The starting design was an antibody Fv that sat against a mostly helical face of its target, the head to tail adaptor, chiefly through its light chain.

Target: MANNKSISDELMKKARGFLRITIENDEVINTEITTLIKACRQDLIRNGITSTKAESEEDSLIETAILLYLKAEFGLDNKNYEKYRNSYETLRTELSLTSDYVNEVVKNVE

Starting design: VH: QVQLLESGAVLARPGTSVKISCKASGFTITDLIMHWVKQRPGQGLEWIGGNDLKKGIVMYDPKFQGRVTITADTSTSTVFMELSSLRSEDTAVYYCARQHLARFDYWGQGTLVTVSS VL: DIQMTQSPSSLSASVGDRVTITCKASQDIALKLSWYQQKPEKAPKSLIYYAFTLSDGVPSRFSGSGSGTDYTLTISSLQPEDFATYYCLQLYSSLLTFGGGTKVEIK

Predicted structure:
């Protein structure tokens, strides 16, 4: 399921920092990062994590999953692919077995 | 609520063996990896080994390989660590701990083993 | 196996100080690092896991940062109850490794 939620400037800054990218206004780089964040969210949802959690920018474990996914998938000839993909998949599996991440949490609406 | 309750303090002689228990409640021990950690007086934490009951795999730090045996009894929800050929440097507190989400989130209270000549 | 080098081994600081403690892994551990607090004669307590995530009930003055081989625990404003020894643990390898510990003493 595609996620239409925009990705915050704070998450983009964290993503670039984690990838050690210092250029902030490169449209090609930023488009690759946003595309991969959306792919990560869809992969989490496909694996049973609720859309509320997968789309969260406040959940620290979801943020970590996104960063691991980015480190694995960003760029070409990524020598870190196996290590970071394995760490991502381990976390994804652990989250899919954690009730807070697979059961909808009732939220108060403003 | 998760609890890990370890067996009581032990006074042992060199060359003998000790077996420590850790009774788990509030979760199924075959769902998670259970670990043992050593801490000598005034010293840091030292990982001994872990038991992944679902996979049937026990891993040991090479430093302890050959003297330690980690087992479990799923019917009593209890994990065990047996340390043989005791020496004075085995005097320590021994903790059991549960691994969840890449951390030890619950720990036993610790079992003091004293090896005196 | 993966060696963890924790520094400093001890430090003294005043209430309100910002304290940083570092752990360096001998290889990239892909964010599989956790931090523990241990007070005298007590079992360790989980503070931070997956490098950044606070365990339940941990005050927000504690934070984790880092990536790859280099990780940091920060206490933004040291409190009297933060007197303790702190340990990191890597869980990337099937052979787990603690750092050597950092004893924090309040002046």
């Amino acid at each position: 399921m595609a996620n239409n939620k925009s990705i915050s400037d704070e998450l983009m800054k964290k993503a670039r920092g984690f990838l050690r990218i210092t250029i902030e206004n490169d449209e090609v780089i930023n488009t690759e990062i946003t595309t991969l964040i959306k792919a990560c969210r869809q992969d989490l949802i496909r694996n049973g994590i609720t859309s509320t959690k997968a789309e969260s920018e406040e959940d620290s474990l979801i943020e970590t999953a996104i960063l691991l996914y980015l480190k694995a998938e960003f760029g070409l000839d990524n020598k870190n692919y196996e290590k970071y993909r394995n760490s991502y998949e381990t976390l994804r599996t652990e989250l899919s077995l954690t009730s807070d991440y697979v059961n909808e949490v009732v939220k108060n609406v403003e | 609520q998760v609890q890990l309750l370890e067996s009581g303090a032990v006074l042992a002689r060199p060359g003998t063996s000790v077996k420590i228990s850790c009774k788990a409640s509030g979760f199924t021990i075959t769902d998670l990896i259970m670990h043992w950690v050593k801490q000598r007086p005034g010293q840091g934490l030292e990982w001994i080994g872990g038991n992944d009951l679902k996979k049937g795999i026990v891993m040991y730090d090479p430093k302890f390989q050959g003297r330690v045996t980690i087992t479990a009894d799923t019917s009593t929800s209890t994990v065990f660590m047996e340390l043989s050929s005791l020496r004075s440097e085995d005097t320590a507190v021994y903790y059991c701990a549960r691994q969840h989400l890449a951390r030890f989130d619950y720990w036993g209270q610790g079992t003091l083993v004293t090896v005196s000549s | 196996d993966i060696q963890m080098t924790q520094s400093p081994s001890s430090l003294s600081a005043s209430v309100g100080d910002r304290v940083t403690i570092t752990c360096k892994a001998s290889q990239d551990i892909a964010l599989k690092l956790s931090w523990y607090q241990q007070k005298p004669e007590k079992a360790p307590k989980s503070l931070i896991y997956y490098a950044f995530t606070l365990s339940d009930g941990v005050p927000s003055r504690f934070s984790g940062s880092g990536s790859g081989t280099d990780y940091t625990l920060t206490i933004s404003s040291l409190q009297p109850e933060d007197f303790a020894t702190y340990y990191c643990l890597q869980l990337y390898s099937s052979l787990l490794t603690f750092g050597g510990g950092t004893k924090v003493e309040i002046k």

All structures and changes in binding described here came from computation, not measurement. Heavy and light chain residues carry the prefixes H: and L:, target residues carry none, and numbering runs sequentially along each chain.

In CDR-L1, L:Gln27, L:Asp28 and L:Ala30 hydrogen-bonded along Lys83, Tyr84 and Ser87, while L:Leu31 lay against Phe18 and Leu68. In CDR-L2, L:Tyr50 covered Leu61, Thr64 and Leu91 and hydrogen-bonded to Glu94, and L:Thr53 bonded to Ser60. Around them, L:Tyr49 met Leu61, L:Ser67 met Phe18 and Arg20, and L:Tyr92 met Lys83. The heavy chain contributed H:Leu101, in CDR-H3, resting on Glu94.

The variant H:Ala102→Leu + L:Tyr50→Leu was predicted to be severely damaging. H:Ala102 had only grazed Glu94, whereas L:Tyr50 had been central to the interface. Losing its broad ring was a plausible cause, but the variant could not be placed reliably on the target.

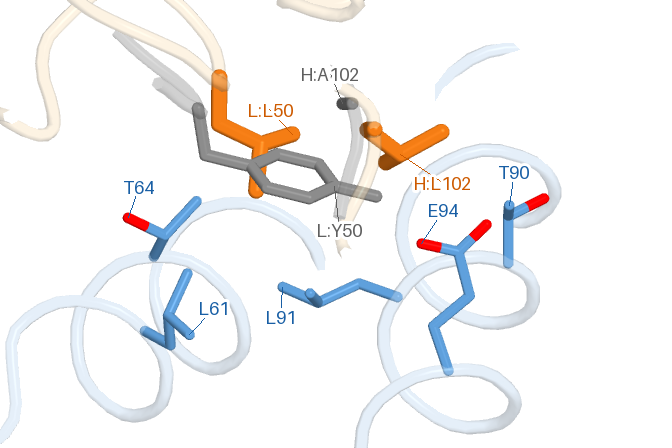
L:Tyr50→Leu and H:Ala102→Leu near Leu61, Leu91 and Glu94, with old side chains gray, new ones orange and target residues blue. Throughout, dashed lines are the polar contacts of just the one model drawn; the text goes by what most predictions agree on, which may be fewer bonds.

With L:Leu31→Phe + L:Ser55→Ala, predicted affinity fell steeply, and no dependable pose emerged. L:Ser55 had made no lasting contact, so suspicion rested on L:Leu31, whose place against Phe18 and Leu68 may have suited leucine's particular shape.

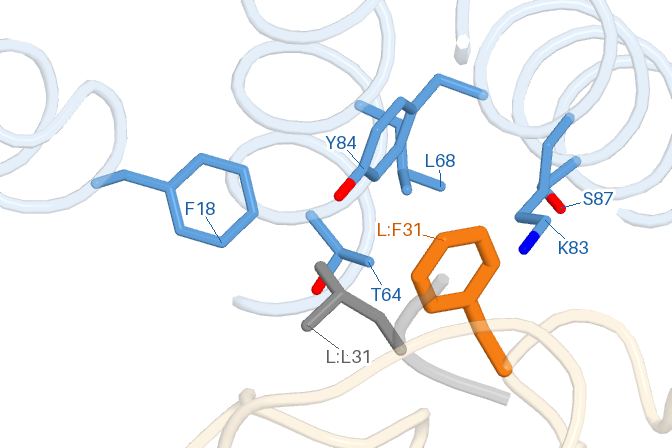
L:Leu31→Phe beside Phe18 and Leu68.

H:Leu101→Asn + L:Tyr50→Leu + L:Thr53→Ser was computed to be highly unfavorable. All three original side chains had packed against the target, across Ser60, Leu61 and Glu94. Each replacement offered less nonpolar surface, though the model was too uncertain to show new contacts.

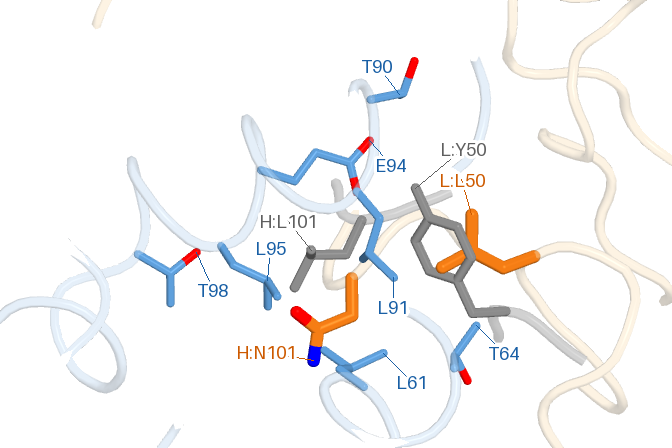
L:Tyr50→Leu and H:Leu101→Asn near Leu61, Leu91 and Glu94.

H:Leu101→Asn + L:Ala30→His sharply lowered predicted affinity and left the pose unresolved. Asparagine put a polar group where leucine had rested on Glu94, and histidine put a ring where alanine had fitted against Lys83 and Tyr84. Either could have been responsible.

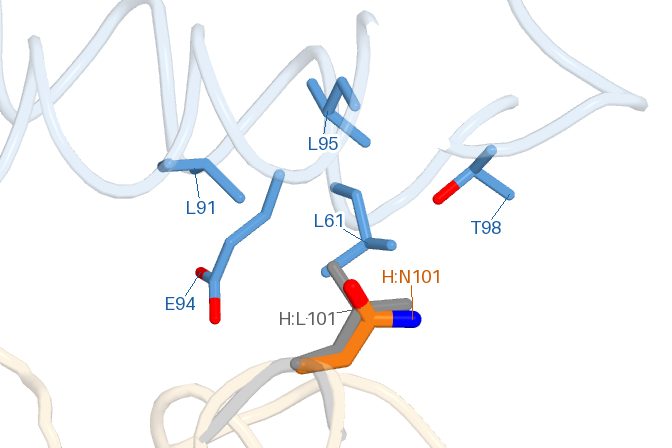
H:Leu101→Asn near Glu94, Leu95 and Thr98, with the variant overlaid on the earlier pose.

H:His100→Ser + L:Ala30→Pro + L:Lys32→Ala was predicted to be advantageous and became the current lead. L:Pro30 kept the backbone hydrogen bond to Ser87 and added packing there, although L:Asp28 stopped packing against Lys83. L:Ala32 gave up the lysine's faint contact with Ser87 and Thr90, and H:Ser100 brushed Glu94 where histidine had brushed Thr98. Shedding poorly engaged side chains may have helped, but no mutation was isolated.

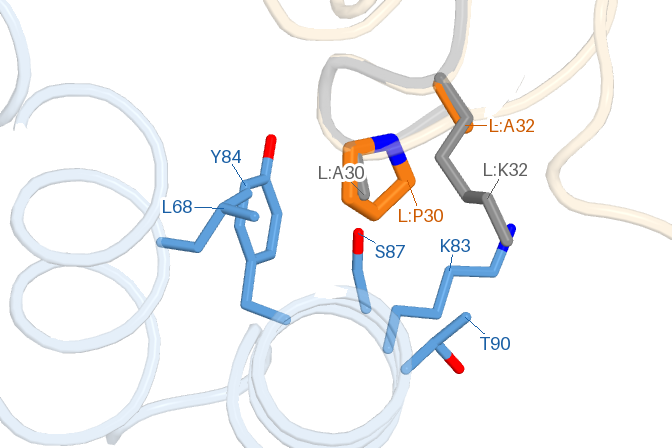
L:Ala30→Pro and L:Lys32→Ala near Tyr84, Ser87 and Thr90.

Against this lead, H:Leu101→Ile + L:Pro30→Leu + L:Tyr92→His was computed to be very unfavorable. H:Leu101 had by then been touching Leu61 and bonding through its backbone to Glu94, while L:Pro30 and L:Tyr92 both lay against Lys83. Altered shapes could have disturbed either site, but there was no trustworthy pose to inspect.

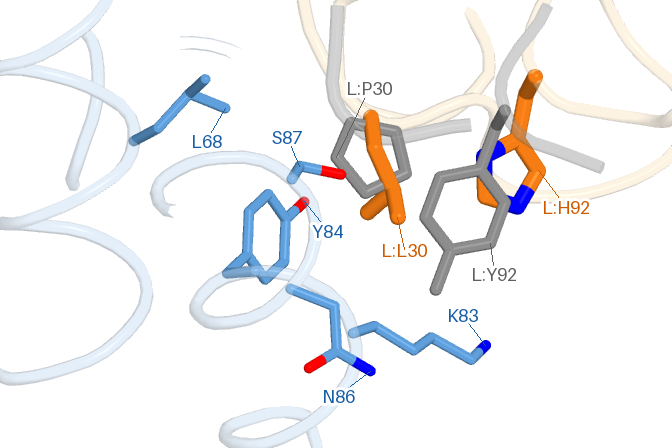
L:Pro30→Leu and L:Tyr92→His around Lys83, Tyr84 and Ser87.

For L:Leu31→Phe + L:Phe52→Asp + L:Tyr92→Arg, predicted affinity dropped far below the current lead's, with no settled placement. Besides changing the leucine against Phe18 and Leu68, the variant put a positive charge near Lys83, possibly causing repulsion. L:Phe52 had only skimmed Ser60, Thr64 and Leu67.

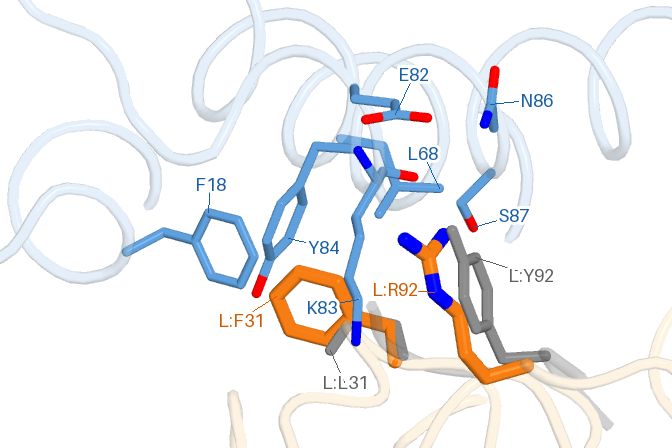
L:Tyr92→Arg and L:Leu31→Phe near Lys83, Phe18 and Leu68, superimposed on the earlier pose.

L:Leu31→Ser + L:Tyr50→Leu was predicted to be strongly damaging. The model gave no reliable complex, but both mutations shrank side chains that had covered hydrophobic surface, at Phe18 and Leu68 and at Leu61 and Leu91. Lost packing was the likely cost.

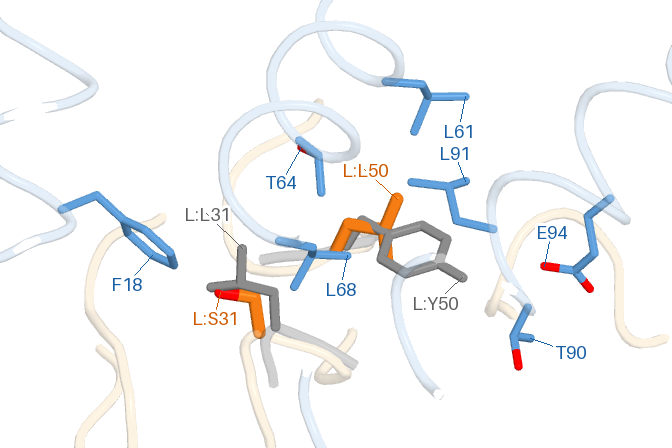
L:Tyr50→Leu and L:Leu31→Ser near Leu61, Leu91, Phe18 and Leu68, shown in the earlier pose.

With H:Gln99→Ala + H:Ser100→Phe, predicted affinity rose, and both mutations were carried forward. Where serine had hardly reached Glu94, H:Phe100 packed against Glu94 and Leu97. An aromatic ring can cover both a leucine and the carbon stem of a glutamate, which probably explained the gain. H:Ala99, like the glutamine, made no steady contact, though an indirect effect remained possible.

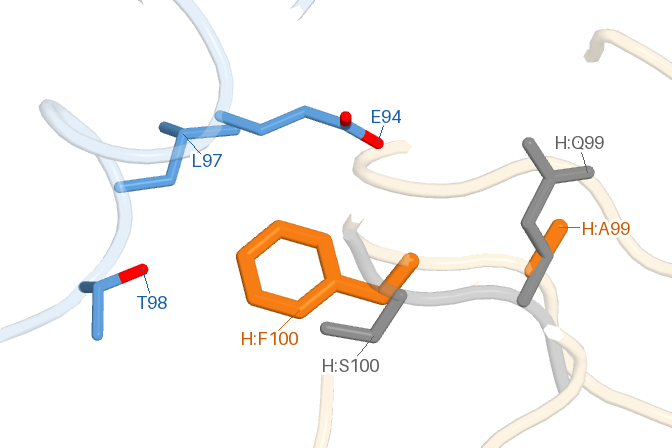
H:Ser100→Phe and H:Gln99→Ala with Glu94, Leu97 and Thr98.

H:Phe100→Tyr + L:Pro30→Lys + L:Tyr50→Phe was computed to be far less favorable than the current lead and could not be positioned with confidence. L:Tyr50 no longer bonded to Glu94 in that lead, so its hydroxyl was no obvious explanation. A lysine beside Lys83, or a new hydroxyl near Leu97, may have mattered.

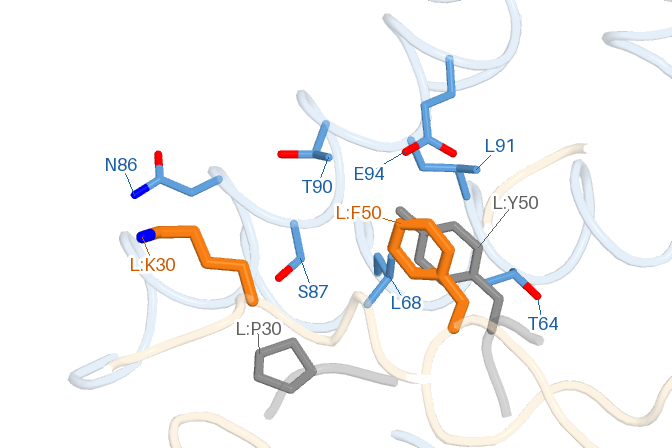
L:Tyr50→Phe and L:Pro30→Lys near Thr64, Ser87 and Leu91.

L:Pro30→Ala + L:Phe52→Lys was computed to be favorable and took over as the current lead. L:Lys52 formed a salt bridge with Glu63, replacing a scarcely engaged ring with a complementary charge. The restored L:Ala30 packed only against Tyr84 but kept its backbone bond to Ser87, and L:Asp28 regained its packing against Lys83. The salt bridge seemed the likelier contributor, although the mutations were not separated.

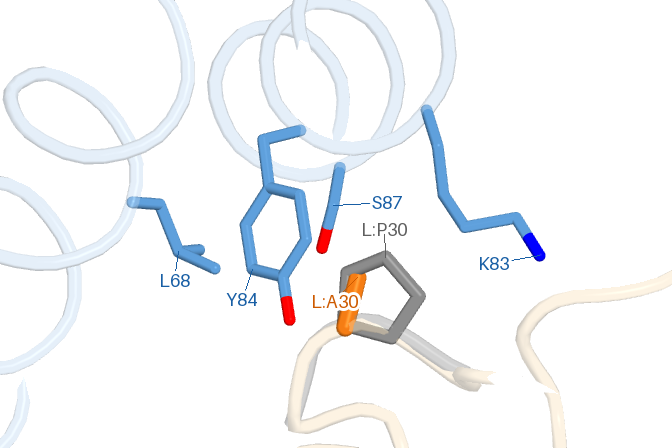
L:Pro30→Ala beside Lys83, Tyr84 and Ser87.

H:Leu101→Lys + H:Ala102→His + L:Tyr50→Phe brought a large fall in predicted affinity. H:Lys101 lay against Thr98, giving up leucine's packing and backbone bond at Glu94, and H:Phe100 lost its hold on Glu94 and Leu97. H:His102 gained contact with Thr90 and a hydrogen bond to Glu94, apparently too little to compensate. L:Phe50 kept the tyrosine's packing, pointing to CDR-H3 as the trouble.

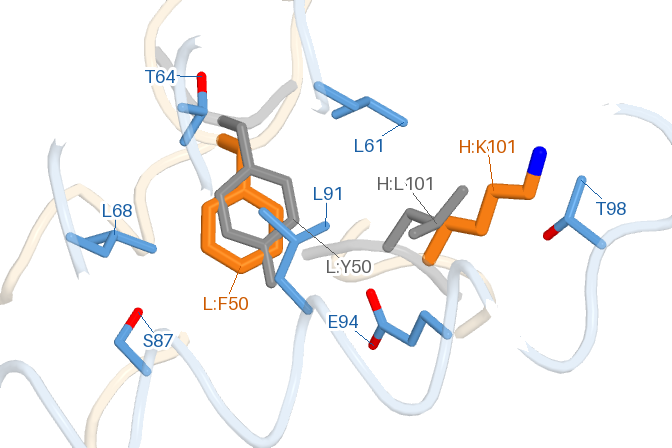
L:Tyr50→Phe and H:Leu101→Lys with Leu61, Leu91, Glu94 and Thr98.

H:Leu101→Lys + L:Asp28→Glu + L:Tyr50→His was predicted to be heavily damaging and yielded no credible pose. It replaced the leucine on Glu94, lengthened the acid bonded to Tyr84 and offered Leu61 and Leu91 a more polar ring. These effects could not be disentangled.

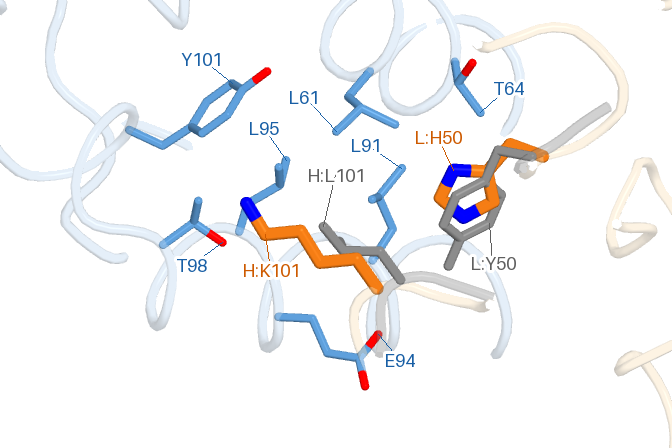
L:Tyr50→His and H:Leu101→Lys near Leu61, Leu91 and Glu94, mapped onto the earlier pose.

After H:Phe100→Arg + L:Tyr50→Thr + L:Lys52→Arg, predicted affinity was much lower. L:Arg52 preserved the salt bridge to Glu63, but L:Thr50 reached only Leu61, and H:Arg100 traded packing against Glu94 and Leu97 for a glancing contact with Thr98. The charge pair seemingly could not make up for losing both rings.

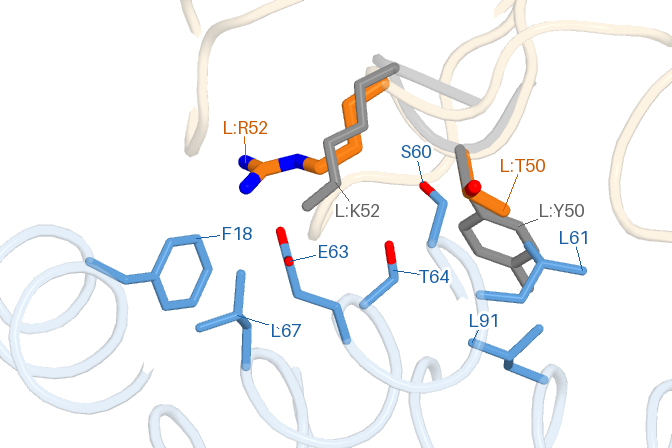
L:Tyr50→Thr and L:Lys52→Arg near Leu61, Glu63 and Thr64.

L:Ala30→Val + L:Thr53→Leu + L:Tyr92→Ile was computed to be unfavorable, and the pose shifted. L:Val30 reached Phe18, Leu68 and Lys71 but lost the Ser87 bond, L:Leu53 lacked the hydroxyl to bond with Ser60, and L:Ile92 added contact with Tyr84. Elsewhere, L:Asp28 paired with Lys71 and stopped packing against Lys83, while H:Asp31 and H:Leu32 took over packing at Leu97 and Glu94 from H:Phe100 and H:Leu101. The new contacts apparently did not repay those lost.

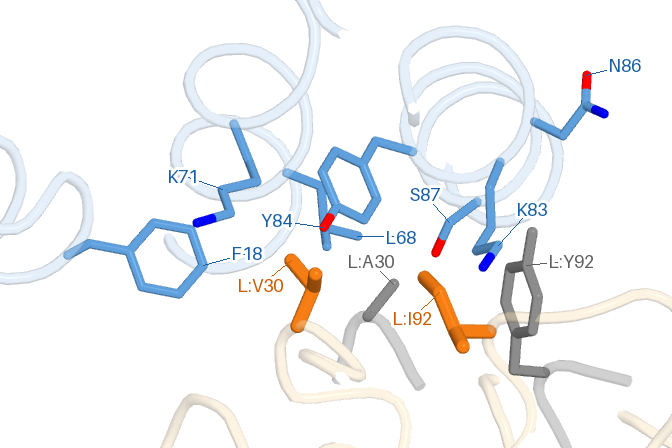
L:Ala30→Val and L:Tyr92→Ile among Phe18, Leu68, Lys71 and Tyr84.

L:Asp28→Glu + L:Ala30→Thr lowered predicted affinity relative to the current lead. L:Thr30 packed against Lys83 and Tyr84 and still bonded to Ser87, though no longer through the backbone. L:Glu28 kept the bond to Tyr84, but its backbone bond to Lys83 disappeared, as did the bond from L:Gln27. The larger side chains may have nudged the loop out of register.

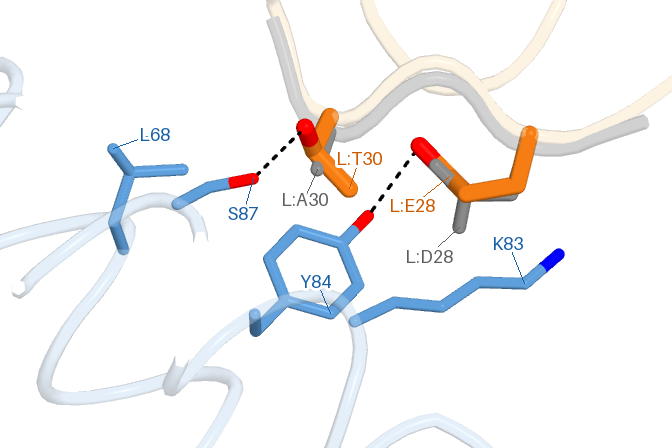
L:Ala30→Thr and L:Asp28→Glu beside Lys83, Tyr84 and Ser87.

The best design overall differed from the start by H:Gln99→Ala + H:His100→Phe + L:Lys32→Ala + L:Phe52→Lys. Its predicted binding was far better, and its interface was modelled with confidence.

Final design: VH: QVQLLESGAVLARPGTSVKISCKASGFTITDLIMHWVKQRPGQGLEWIGGNDLKKGIVMYDPKFQGRVTITADTSTSTVFMELSSLRSEDTAVYYCARAFLARFDYWGQGTLVTVSS VL: DIQMTQSPSSLSASVGDRVTITCKASQDIALALSWYQQKPEKAPKSLIYYAKTLSDGVPSRFSGSGSGTDYTLTISSLQPEDFATYYCLQLYSSLLTFGGGTKVEIK

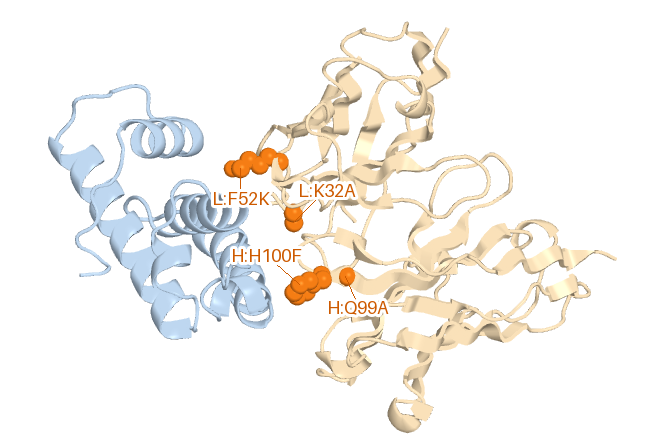
The final complex, with the target pale blue, the binder pale orange and side chains that differ from the start as orange spheres.

The predictions favored a binder that covered this target's hydrophobic patches, with L:Tyr50 over Leu61, Thr64 and Leu91 and L:Leu31 against Phe18 and Leu68, and that held H:Leu101 on Glu94. Every variant replacing one of these fared much worse, although each also carried other mutations. Gains accompanied changes at weakly engaged positions, notably the aromatic H:Phe100 against Glu94 and Leu97 and the positive L:Lys52 opposite Glu63.

The predictions also favored compact residues that preserved hydrogen bonds: L:Asp28 and L:Ala30, alongside L:Gln27, at Lys83, Tyr84 and Ser87, and L:Thr53 at Ser60. Proline was accommodated in place of L:Ala30, but bulkier or branched residues there appeared only in losing variants. The models argued against such crowding of CDR-L1, against positive charges beside Lys83, and against swapping the main packing residues for smaller or more polar ones.